# Nanobody mutations at the surface of an acyl carrier protein

The nanobody covers a largely helical face of an acyl carrier protein from Actinomycetes, together with the adjoining loops. This surface combines exposed hydrophobic side chains with a polar, charged edge.

Target sequence: MNKTDVVAVIIEELGARGCHLSGADLESDLIGAGMNSVNLVRVLSSLENRFDIEFDSSGFFTRPVTIARLEAEITSRVG

Starting nanobody: QVQLVESGGGLVQAGGSLRLSCAASGSITSLSIMGWYRQAPGKQRELVAAIVAGSDPDYADSVKGRFTLSRDNAKNTVYLQMNSLKPEDTAVYYCNVERRGSYWGQGTQVTVSS

Modelled complex:
Amino acid sequence: MNKTDVVAVIIEELGARGCHLSGADLESDLIGAGMNSVNLVRVLSSLENRFDIEFDSSGFFTRPVTIARLEAEITSRVG
Amino acid sequence: QVQLVESGGGLVQAGGSLRLSCAASGSITSLSIMGWYRQAPGKQRELVAAIVAGSDPDYADSVKGRFTLSRDNAKNTVYLQMNSLKPEDTAVYYCNVERRGSYWGQGTQVTVSS
Repeated sequence: MNKTDVVAVIIEELGARGCHLSGADLESDLIGAGMNSVNLVRVLSSLENRFDIEFDSSGFFTRPVTIARLEAEITSRVG
Repeated sequence: QVQLVESGGGLVQAGGSLRLSCAASGSITSLSIMGWYRQAPGKQRELVAAIVAGSDPDYADSVKGRFTLSRDNAKNTVYLQMNSLKPEDTAVYYCNVERRGSYWGQGTQVTVSS
């Protein structure tokens, strides 16, 4: 699975919850760009199920959550 | 697995206040969503308020400004402070924990008399 495929899935899951972004928005902070923390956690859970991974919950929201960050974290955990 | 213990429901006059609490045990993380739903007779279960640790709560429009949800992360417990209660708030209130799946409490009755 390549980076482009992972990004596409992230964008799809965001769109399902009303956050409509594209490959041009990889560094946009998702909180406040149409996502609250509750809906973002639901996106994270969907991604965990689709990729069969688990995000590190420790300090998760202490850094901006972006598509690029999620892609990198997914890619590092897909085994 | 998650187990939920709800308390604090009851009968109150319109304009009154109640405080619900829900203690969760089991597999709770900072990515767990905790909150409350309610179901009135003949209606579907609806969100009241939900919170992720360290973030602001998400409220239903019908309760904004009257209800306050808070979370004690050390105890994995959420509290719903319900002020300015109306007869329309009468329902069974269910505690909910969501983390990739959902866990529900048994429900506690809140009845607001006019």

All structures and changes in binding described here come from computation, and none has been measured. Numbering is sequential along each chain and follows no antibody scheme. Every mutation is in the binder, and each mutant is compared with the baseline, the best design up to that point.

Initially, the binder's CDR1 reaches target Leu44, Ser57, Phe60 and Phe61, and shares target Val38 and Val41 with CDR2, which also meets target Ser37. CDR3 faces target Arg42, Ser45, Glu48 and Asn49.

## The charged edge and neighbouring loops

The p.Arg100Glu mutant looks like a large step backward in predicted binding. In CDR3, Arg100 rests against target Ser45 and Glu48, forms a salt bridge with Glu48 and hydrogen-bonds to Asn49. Glutamate instead brings a negative charge near target Glu48 and Glu54, and repulsion probably explains the loss. Binder Glu98 also stops packing against target Arg42, although binder Asp58 gains a hydrogen bond to target Asn36.

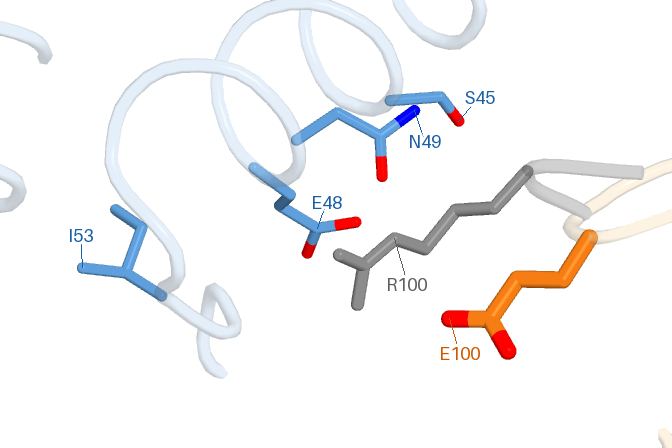
Position 100 in p.Arg100Glu, with the old side chain in gray, the new one in orange and target Ser45, Glu48, Asn49 and Ile53 in blue. Each close-up shows one of several predicted models, with close polar atoms joined by dashes; some don't hold up in repeat predictions, and the text doesn't count them.

Combining p.Thr29Arg, p.Ile33Tyr and p.Arg100Leu gives what is predicted to be a much poorer binder. The mutant cannot be placed reliably on the target, so its contacts are unknown. Leucine cannot reproduce the polar bonds of Arg100, and tyrosine may be too bulky where Ile33 meets target Val38 and Val41. Thr29 only grazes target Ser57 in the baseline, but no one mutation can be singled out.

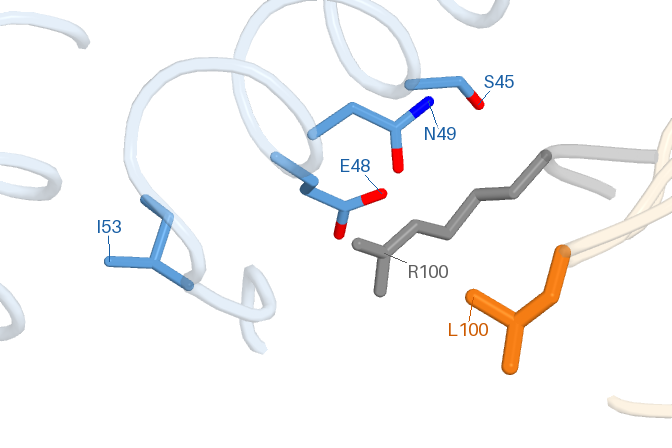
The p.Arg100Leu mutation, laid onto the earlier design's pose, beside target Ser45, Glu48, Asn49 and Ile53.

The computed affinity conferred by p.Asp58Asn roughly equals that of the baseline. Asp58, in CDR2, lies at the fringe of target Asn36 and Val38, while asparagine settles against Asn36. Neither the lost charge nor the closer contact appears to matter much, and the mutation is not kept.

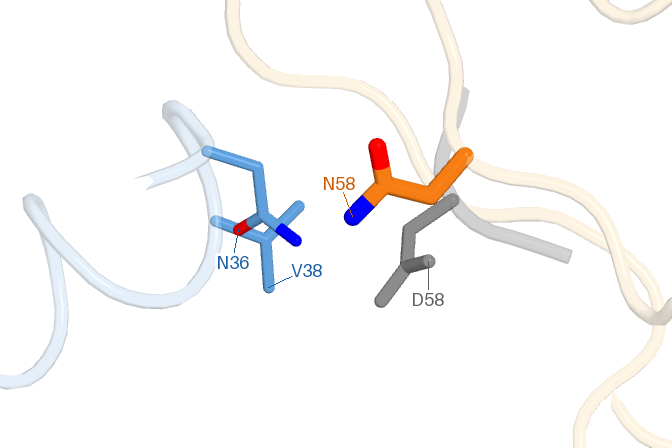
The p.Asp58Asn mutation beside target Asn36 and Val38.

Following p.Glu98Val, the modelled complex is far less stable. Glu98 in CDR3 lies against target Arg42 and pairs with its charge, whereas the short, nonpolar valine makes no lasting contact. Binder Arg100 also loses its packing on target Ser45 and its salt bridge with Glu48, suggesting that Glu98 helps to position the loop.

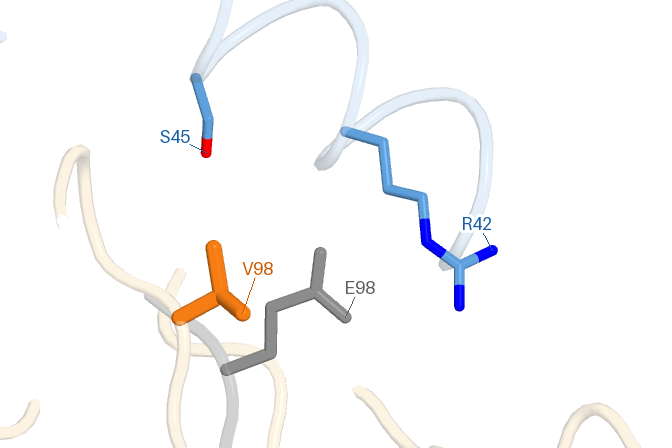
The p.Glu98Val mutation beside target Arg42 and Ser45.

Together, p.Ala50Leu, p.Ala53Ser and p.Arg100His are expected to strengthen binding. In CDR2, Leu50 packs against target Val38, which alanine scarcely reaches, and Ser53 brushes target Phe61, where alanine has no steady contact. His100 preserves the packing on target Ser45 and Glu48 and the hydrogen bond to Asn49, while a hydrogen bond to Glu48 replaces the salt bridge. Better burial of Val38 is a plausible contribution, but the effects are not separated. All three mutations enter the baseline.

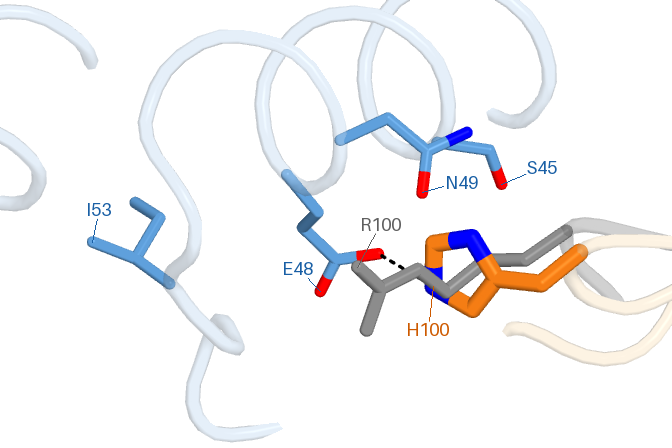
The p.Arg100His mutation beside target Ser45, Glu48, Asn49 and Ile53.

## The phenylalanine patch and the region around Glu48

With p.Leu31Gln present, the binder's hold on the target is predicted to loosen sharply. Leu31 in CDR1 sits against target Ser57, Phe60 and Phe61, and glutamine retains only Ser57. Binder Val52 also loses its packing on target Ser37 and Phe61. A polar amide seems a poor partner for these aromatic rings.

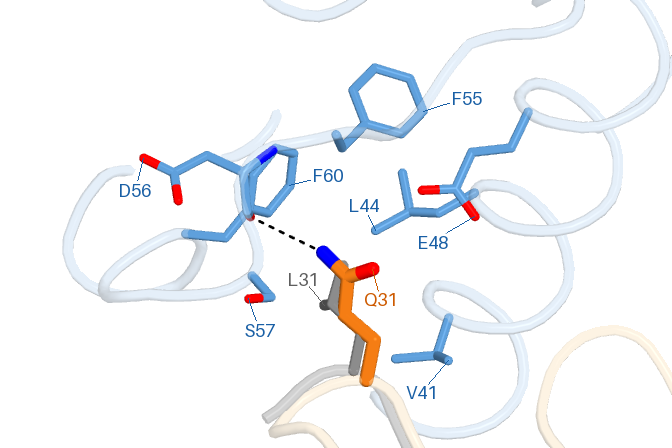
The p.Leu31Gln mutation among target Val41, Leu44, Ser57, Phe60 and neighbouring residues.

In the predictions, the p.Arg99Gln mutant looks like a major setback. Arg99 in CDR3 hydrogen-bonds to target Ser45 and forms a salt bridge with Glu48. The shorter, neutral glutamine holds neither, and binder His100 no longer packs against Ser45. Both reach and positive charge probably count here.

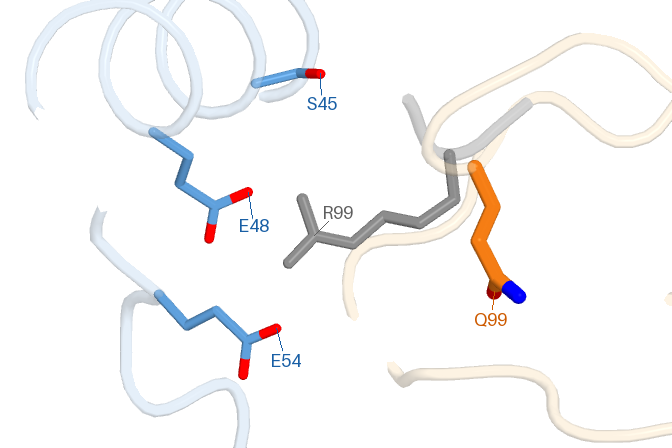
The p.Arg99Gln mutation beside target Ser45, Glu48 and Glu54.

Introducing p.Leu31Ile yields a binder computed to be far weaker than the baseline. Isoleucine packs against the same target residues as leucine: Ser57, Phe60 and Phe61. Elsewhere, binder Thr29 gains packing on target Ser57, and binder Glu98 loses packing on target Arg42. These contacts do not explain so large an effect, although branching nearer the backbone may alter the fit.

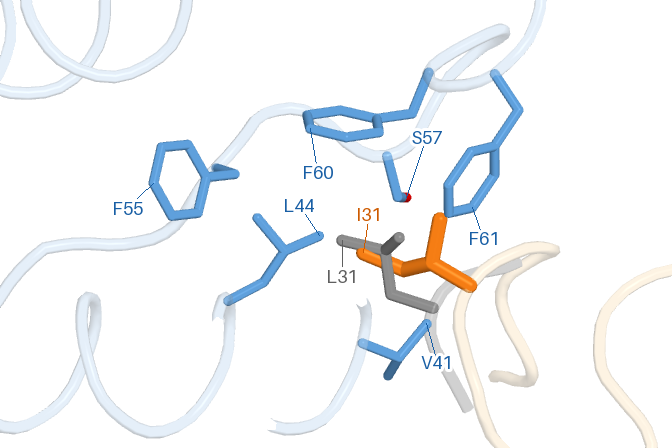
The p.Leu31Ile mutation among target Val41, Leu44, Phe55, Ser57, Phe60 and Phe61.

The predicted affinity with p.Ser30Arg is about level with the baseline. Ser30 in CDR1 hydrogen-bonds to the backbone of target Ser57, whereas arginine packs against that residue. The bond therefore seems replaceable, at least when another contact takes its place. The baseline keeps serine.

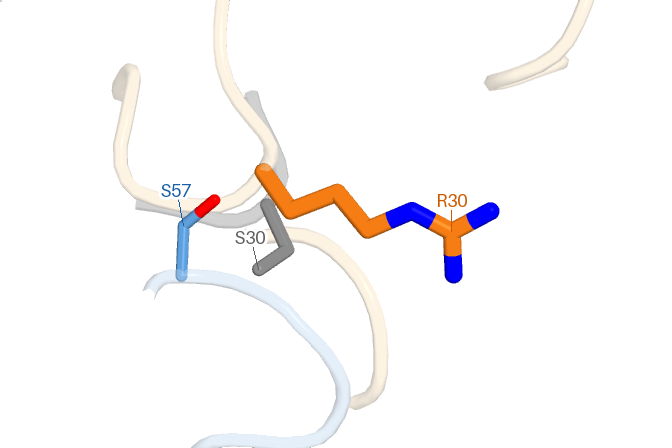
The p.Ser30Arg mutation beside target Ser57.

After p.Thr29Ser, p.Ser30Ile and p.His100Arg, the complex is predicted to be less stable. Position 29 still only skims target Ser57. Ile30 gives up the backbone hydrogen bond for faint contacts with target Ser57, Gly59, Phe60 and Phe61. Arg100 restores its salt bridge with target Glu48 and adds a hydrogen bond to the backbone of target Ile53. The cost may lie at position 30, but the contacts do not settle this.

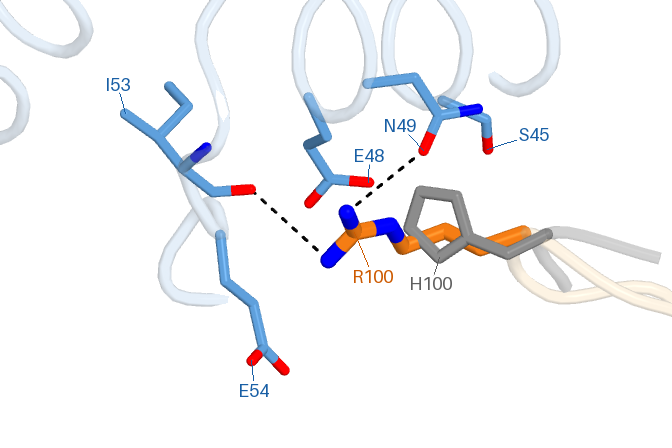
The p.His100Arg mutation beside target Ser45, Glu48, Asn49, Ile53 and Glu54.

## Ser37 and the helical valines

The models suggest that p.Ser55Pro leaves binding essentially unchanged. Ser55 in CDR2 hydrogen-bonds to target Ser37, while proline has no persistent contact. Binder Glu98 also loses packing on target Arg42, and binder His100 loses its bond to target Asn49. The contacts do not explain why these losses are tolerated, and proline is not carried forward.

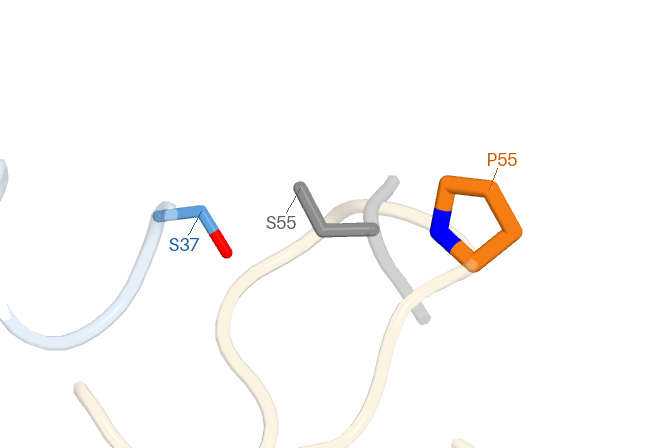
The p.Ser55Pro mutation beside target Ser37.

When p.Ile33Thr is present, the computed hold on the target slackens greatly. In this baseline, Ile33 of CDR1 packs against target Val38, Val41 and Arg42, whereas the smaller, more polar threonine hardly reaches the valines. CDR3 also loses packing on target Arg42 and Ser45 and the bond to Asn49. Hydrophobic bulk at position 33 appears to support the surrounding interface.

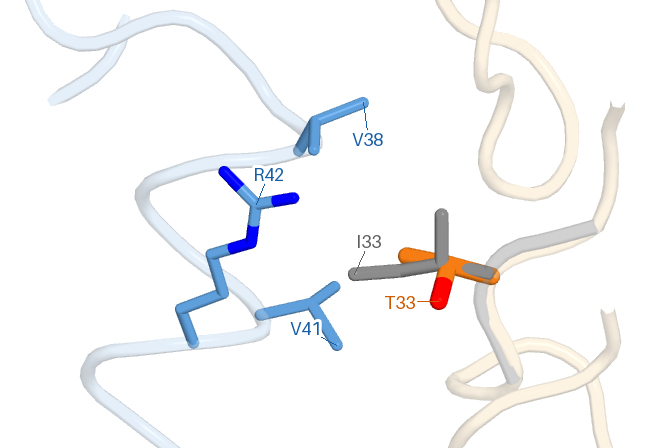
The p.Ile33Thr mutation beside target Val38, Val41 and Arg42.

The p.Ser55Gln mutant looks like an improvement in predicted binding. Glutamine exchanges the hydrogen bond to target Ser37 for packing against the same residue. Given that proline is tolerated, the bond seems dispensable, and the longer side chain may help by covering more surface. Gln55 joins the baseline.

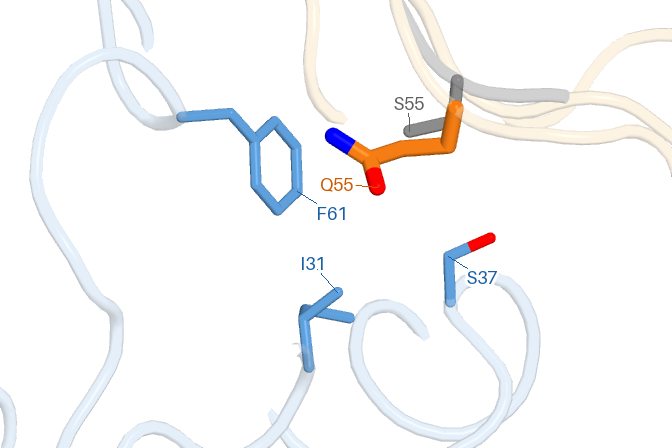
The p.Ser55Gln mutation beside target Ile31, Ser37 and Phe61.

## The Glu48 and Ser57 side of the interface

With p.His100Tyr, the nanobody is predicted to be a poorer binder than the baseline. Tyrosine still packs against and hydrogen-bonds to target Glu48, but lacks histidine's contacts with target Ser45 and Asn49. Binder Leu31 gains target Leu44, binder Gln55 gains target Phe61, and binder Arg99 adds a backbone hydrogen bond with target Ser45. These gains do not compensate, perhaps because the larger ring fits this polar site less well.

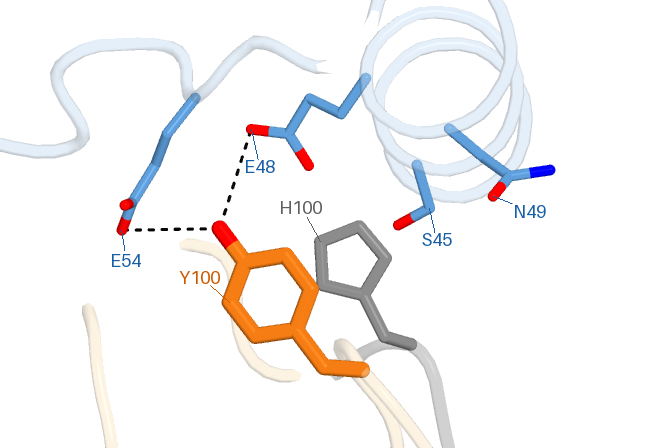
The p.His100Tyr mutation beside target Ser45, Glu48, Asn49 and Glu54.

The modelled affinity conferred by p.Thr29Pro, p.Asp56Ser and p.Arg99Gly trails the baseline by a wide margin. Pro29 loses the light contact with target Ser57, and position 56 remains marginal to target Ser37. Gly99 only grazes target Ser45 and cannot pair with Glu48. Binder His100 loses packing on Ser45, while binder Gln55 gains target Phe61. The earlier p.Arg99Gln result makes the missing arginine the likeliest cause, though it is not isolated here.

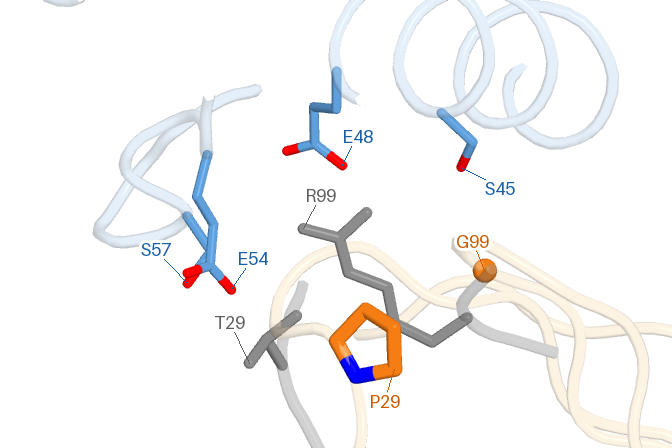
The p.Arg99Gly and p.Thr29Pro mutations beside target Ser45, Glu48, Glu54 and Ser57.

Following p.Thr29Tyr, p.Ser30Val and p.Asp58Tyr, the computed stability of the complex falls. Tyr29 packs against target Ser57 and hydrogen-bonds to the backbone of target Phe55, but Val30 loses the backbone bond to Ser57. Tyr58 stays as peripheral to target Asn36 and Val38 as aspartate. Binder Gln55 gains target Phe61, and binder Arg99 loses its bond to target Ser45. The lost bonds may outweigh the new contacts, although no individual mutation can be blamed.

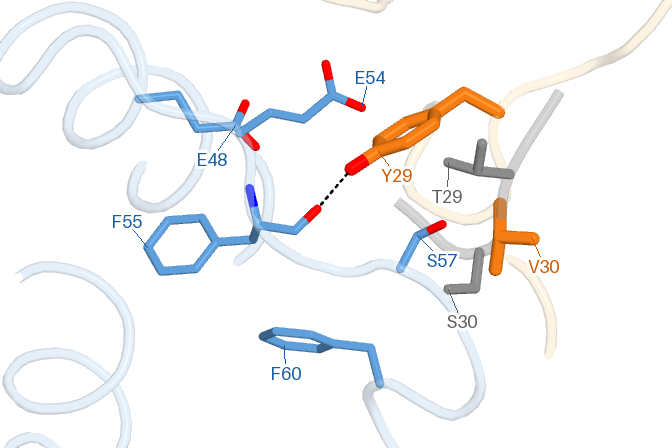
The p.Thr29Tyr and p.Ser30Val mutations beside target Glu48, Glu54, Phe55, Ser57 and Phe60.

Applied to the baseline that now carries Gln55, p.Arg99Gln is expected to weaken binding, though less severely than before. Glutamine again fails to replace arginine's bonds to target Ser45 and Glu48, and binder His100 again loses packing on Ser45. Binder Leu31 picks up target Leu44, but the preference for arginine holds in both backgrounds.

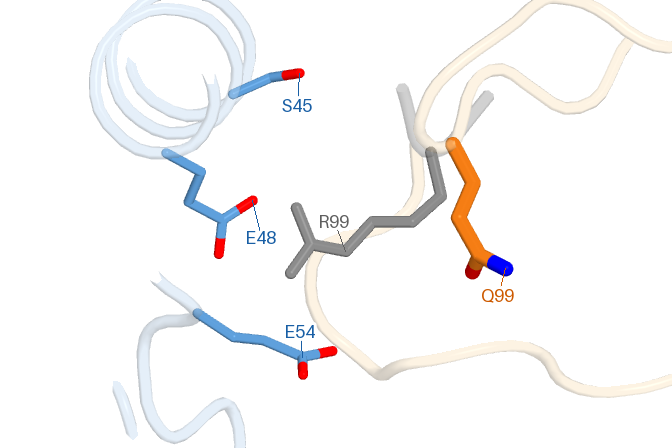
The p.Arg99Gln mutation beside target Ser45, Glu48 and Glu54.

## CDR2 over Ser37 and Val38

With p.Leu50Ala, p.Gly54Phe and p.Gln55Ser in place, the binder's predicted grip loosens greatly. Returning to alanine and serine reduces the packing on target Val38 and Ser37 to glancing contact. Phe54, like glycine, finds no steady partner on the target. The result agrees with the earlier benefit of Gln55 and is consistent with a role for Leu50, but replacing glycine could also strain the loop.

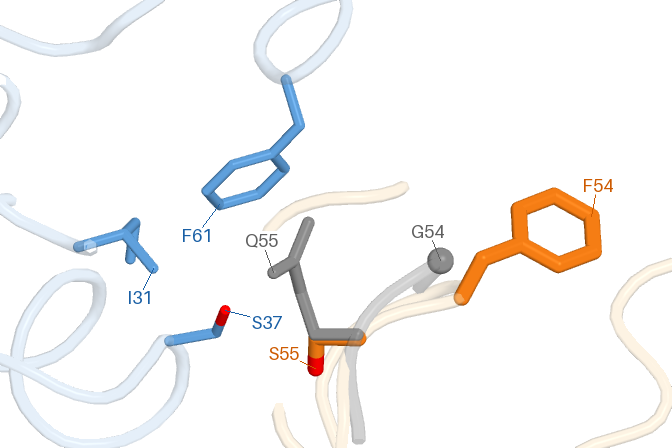
The p.Gln55Ser and p.Gly54Phe mutations beside target Ile31, Ser37 and Phe61.

The mutant carrying p.Leu50Tyr, p.Ser53His and p.Glu98Ala looks, by prediction, like a long step backward. No dependable binding geometry emerges, so explanations rest on the baseline contacts. Alanine cannot form the salt bridge to target Arg42, whose loss also accompanies the large penalty of p.Glu98Val. Tyr50 might additionally crowd target Val38, and the effect of His53 near target Phe61 is unknown.

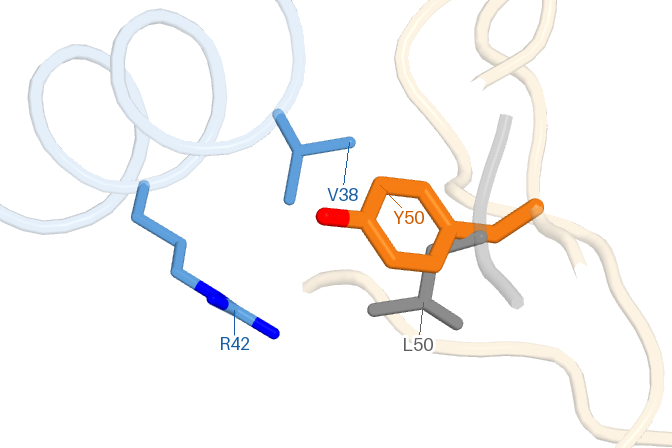
The p.Leu50Tyr mutation beside target Val38 and Arg42.

## The interface as a whole

The best design carries p.Ala50Leu, p.Ala53Ser, p.Ser55Gln and p.Arg100His. It is predicted to bind far better than the starting nanobody, and its interface is modelled with confidence.

Final nanobody: QVQLVESGGGLVQAGGSLRLSCAASGSITSLSIMGWYRQAPGKQRELVALIVSGQDPDYADSVKGRFTLSRDNAKNTVYLQMNSLKPEDTAVYYCNVERHGSYWGQGTQVTVSS

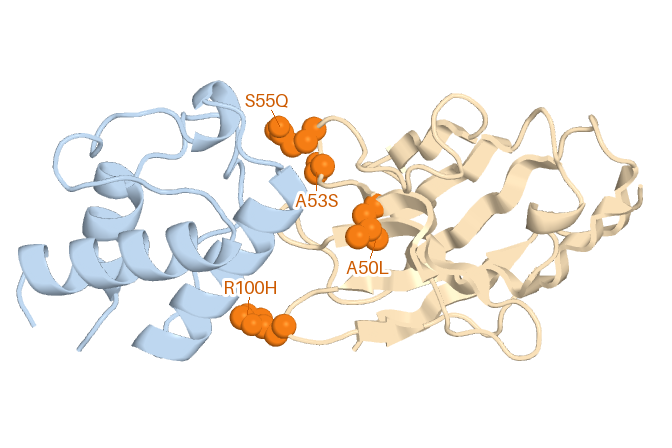
The whole final complex, with the target in pale blue, the binder in pale orange and the side chains that differ from the start as orange spheres.

The predictions favor a well-fitted hydrophobic centre. Binder position 31 calls for leucine against target Phe60 and Phe61, where even isoleucine fares badly, and position 33 calls for an aliphatic side chain such as isoleucine over target Val38 and Val41. Binder Leu50 and Val52 extend this cover, although Leu50 is never tested alone and Val52 is never varied. At position 55, glutamine packing against target Ser37 is preferred to serine or proline.

Along the polar edge, the predictions favor complementary charges, with binder Glu98 opposite target Arg42 and binder Arg99 opposite target Ser45 and Glu48. Position 100 suits a hydrogen-bond donor that reaches both target Glu48 and Asn49, as histidine and arginine do. Binder positions 30 and 58 accept some polar substitutions without predicted gain. The changes to avoid are an acidic residue near target Glu48 and Glu54, loss of the charge at binder position 98 or 99, and polar replacements at binder positions 31 and 33.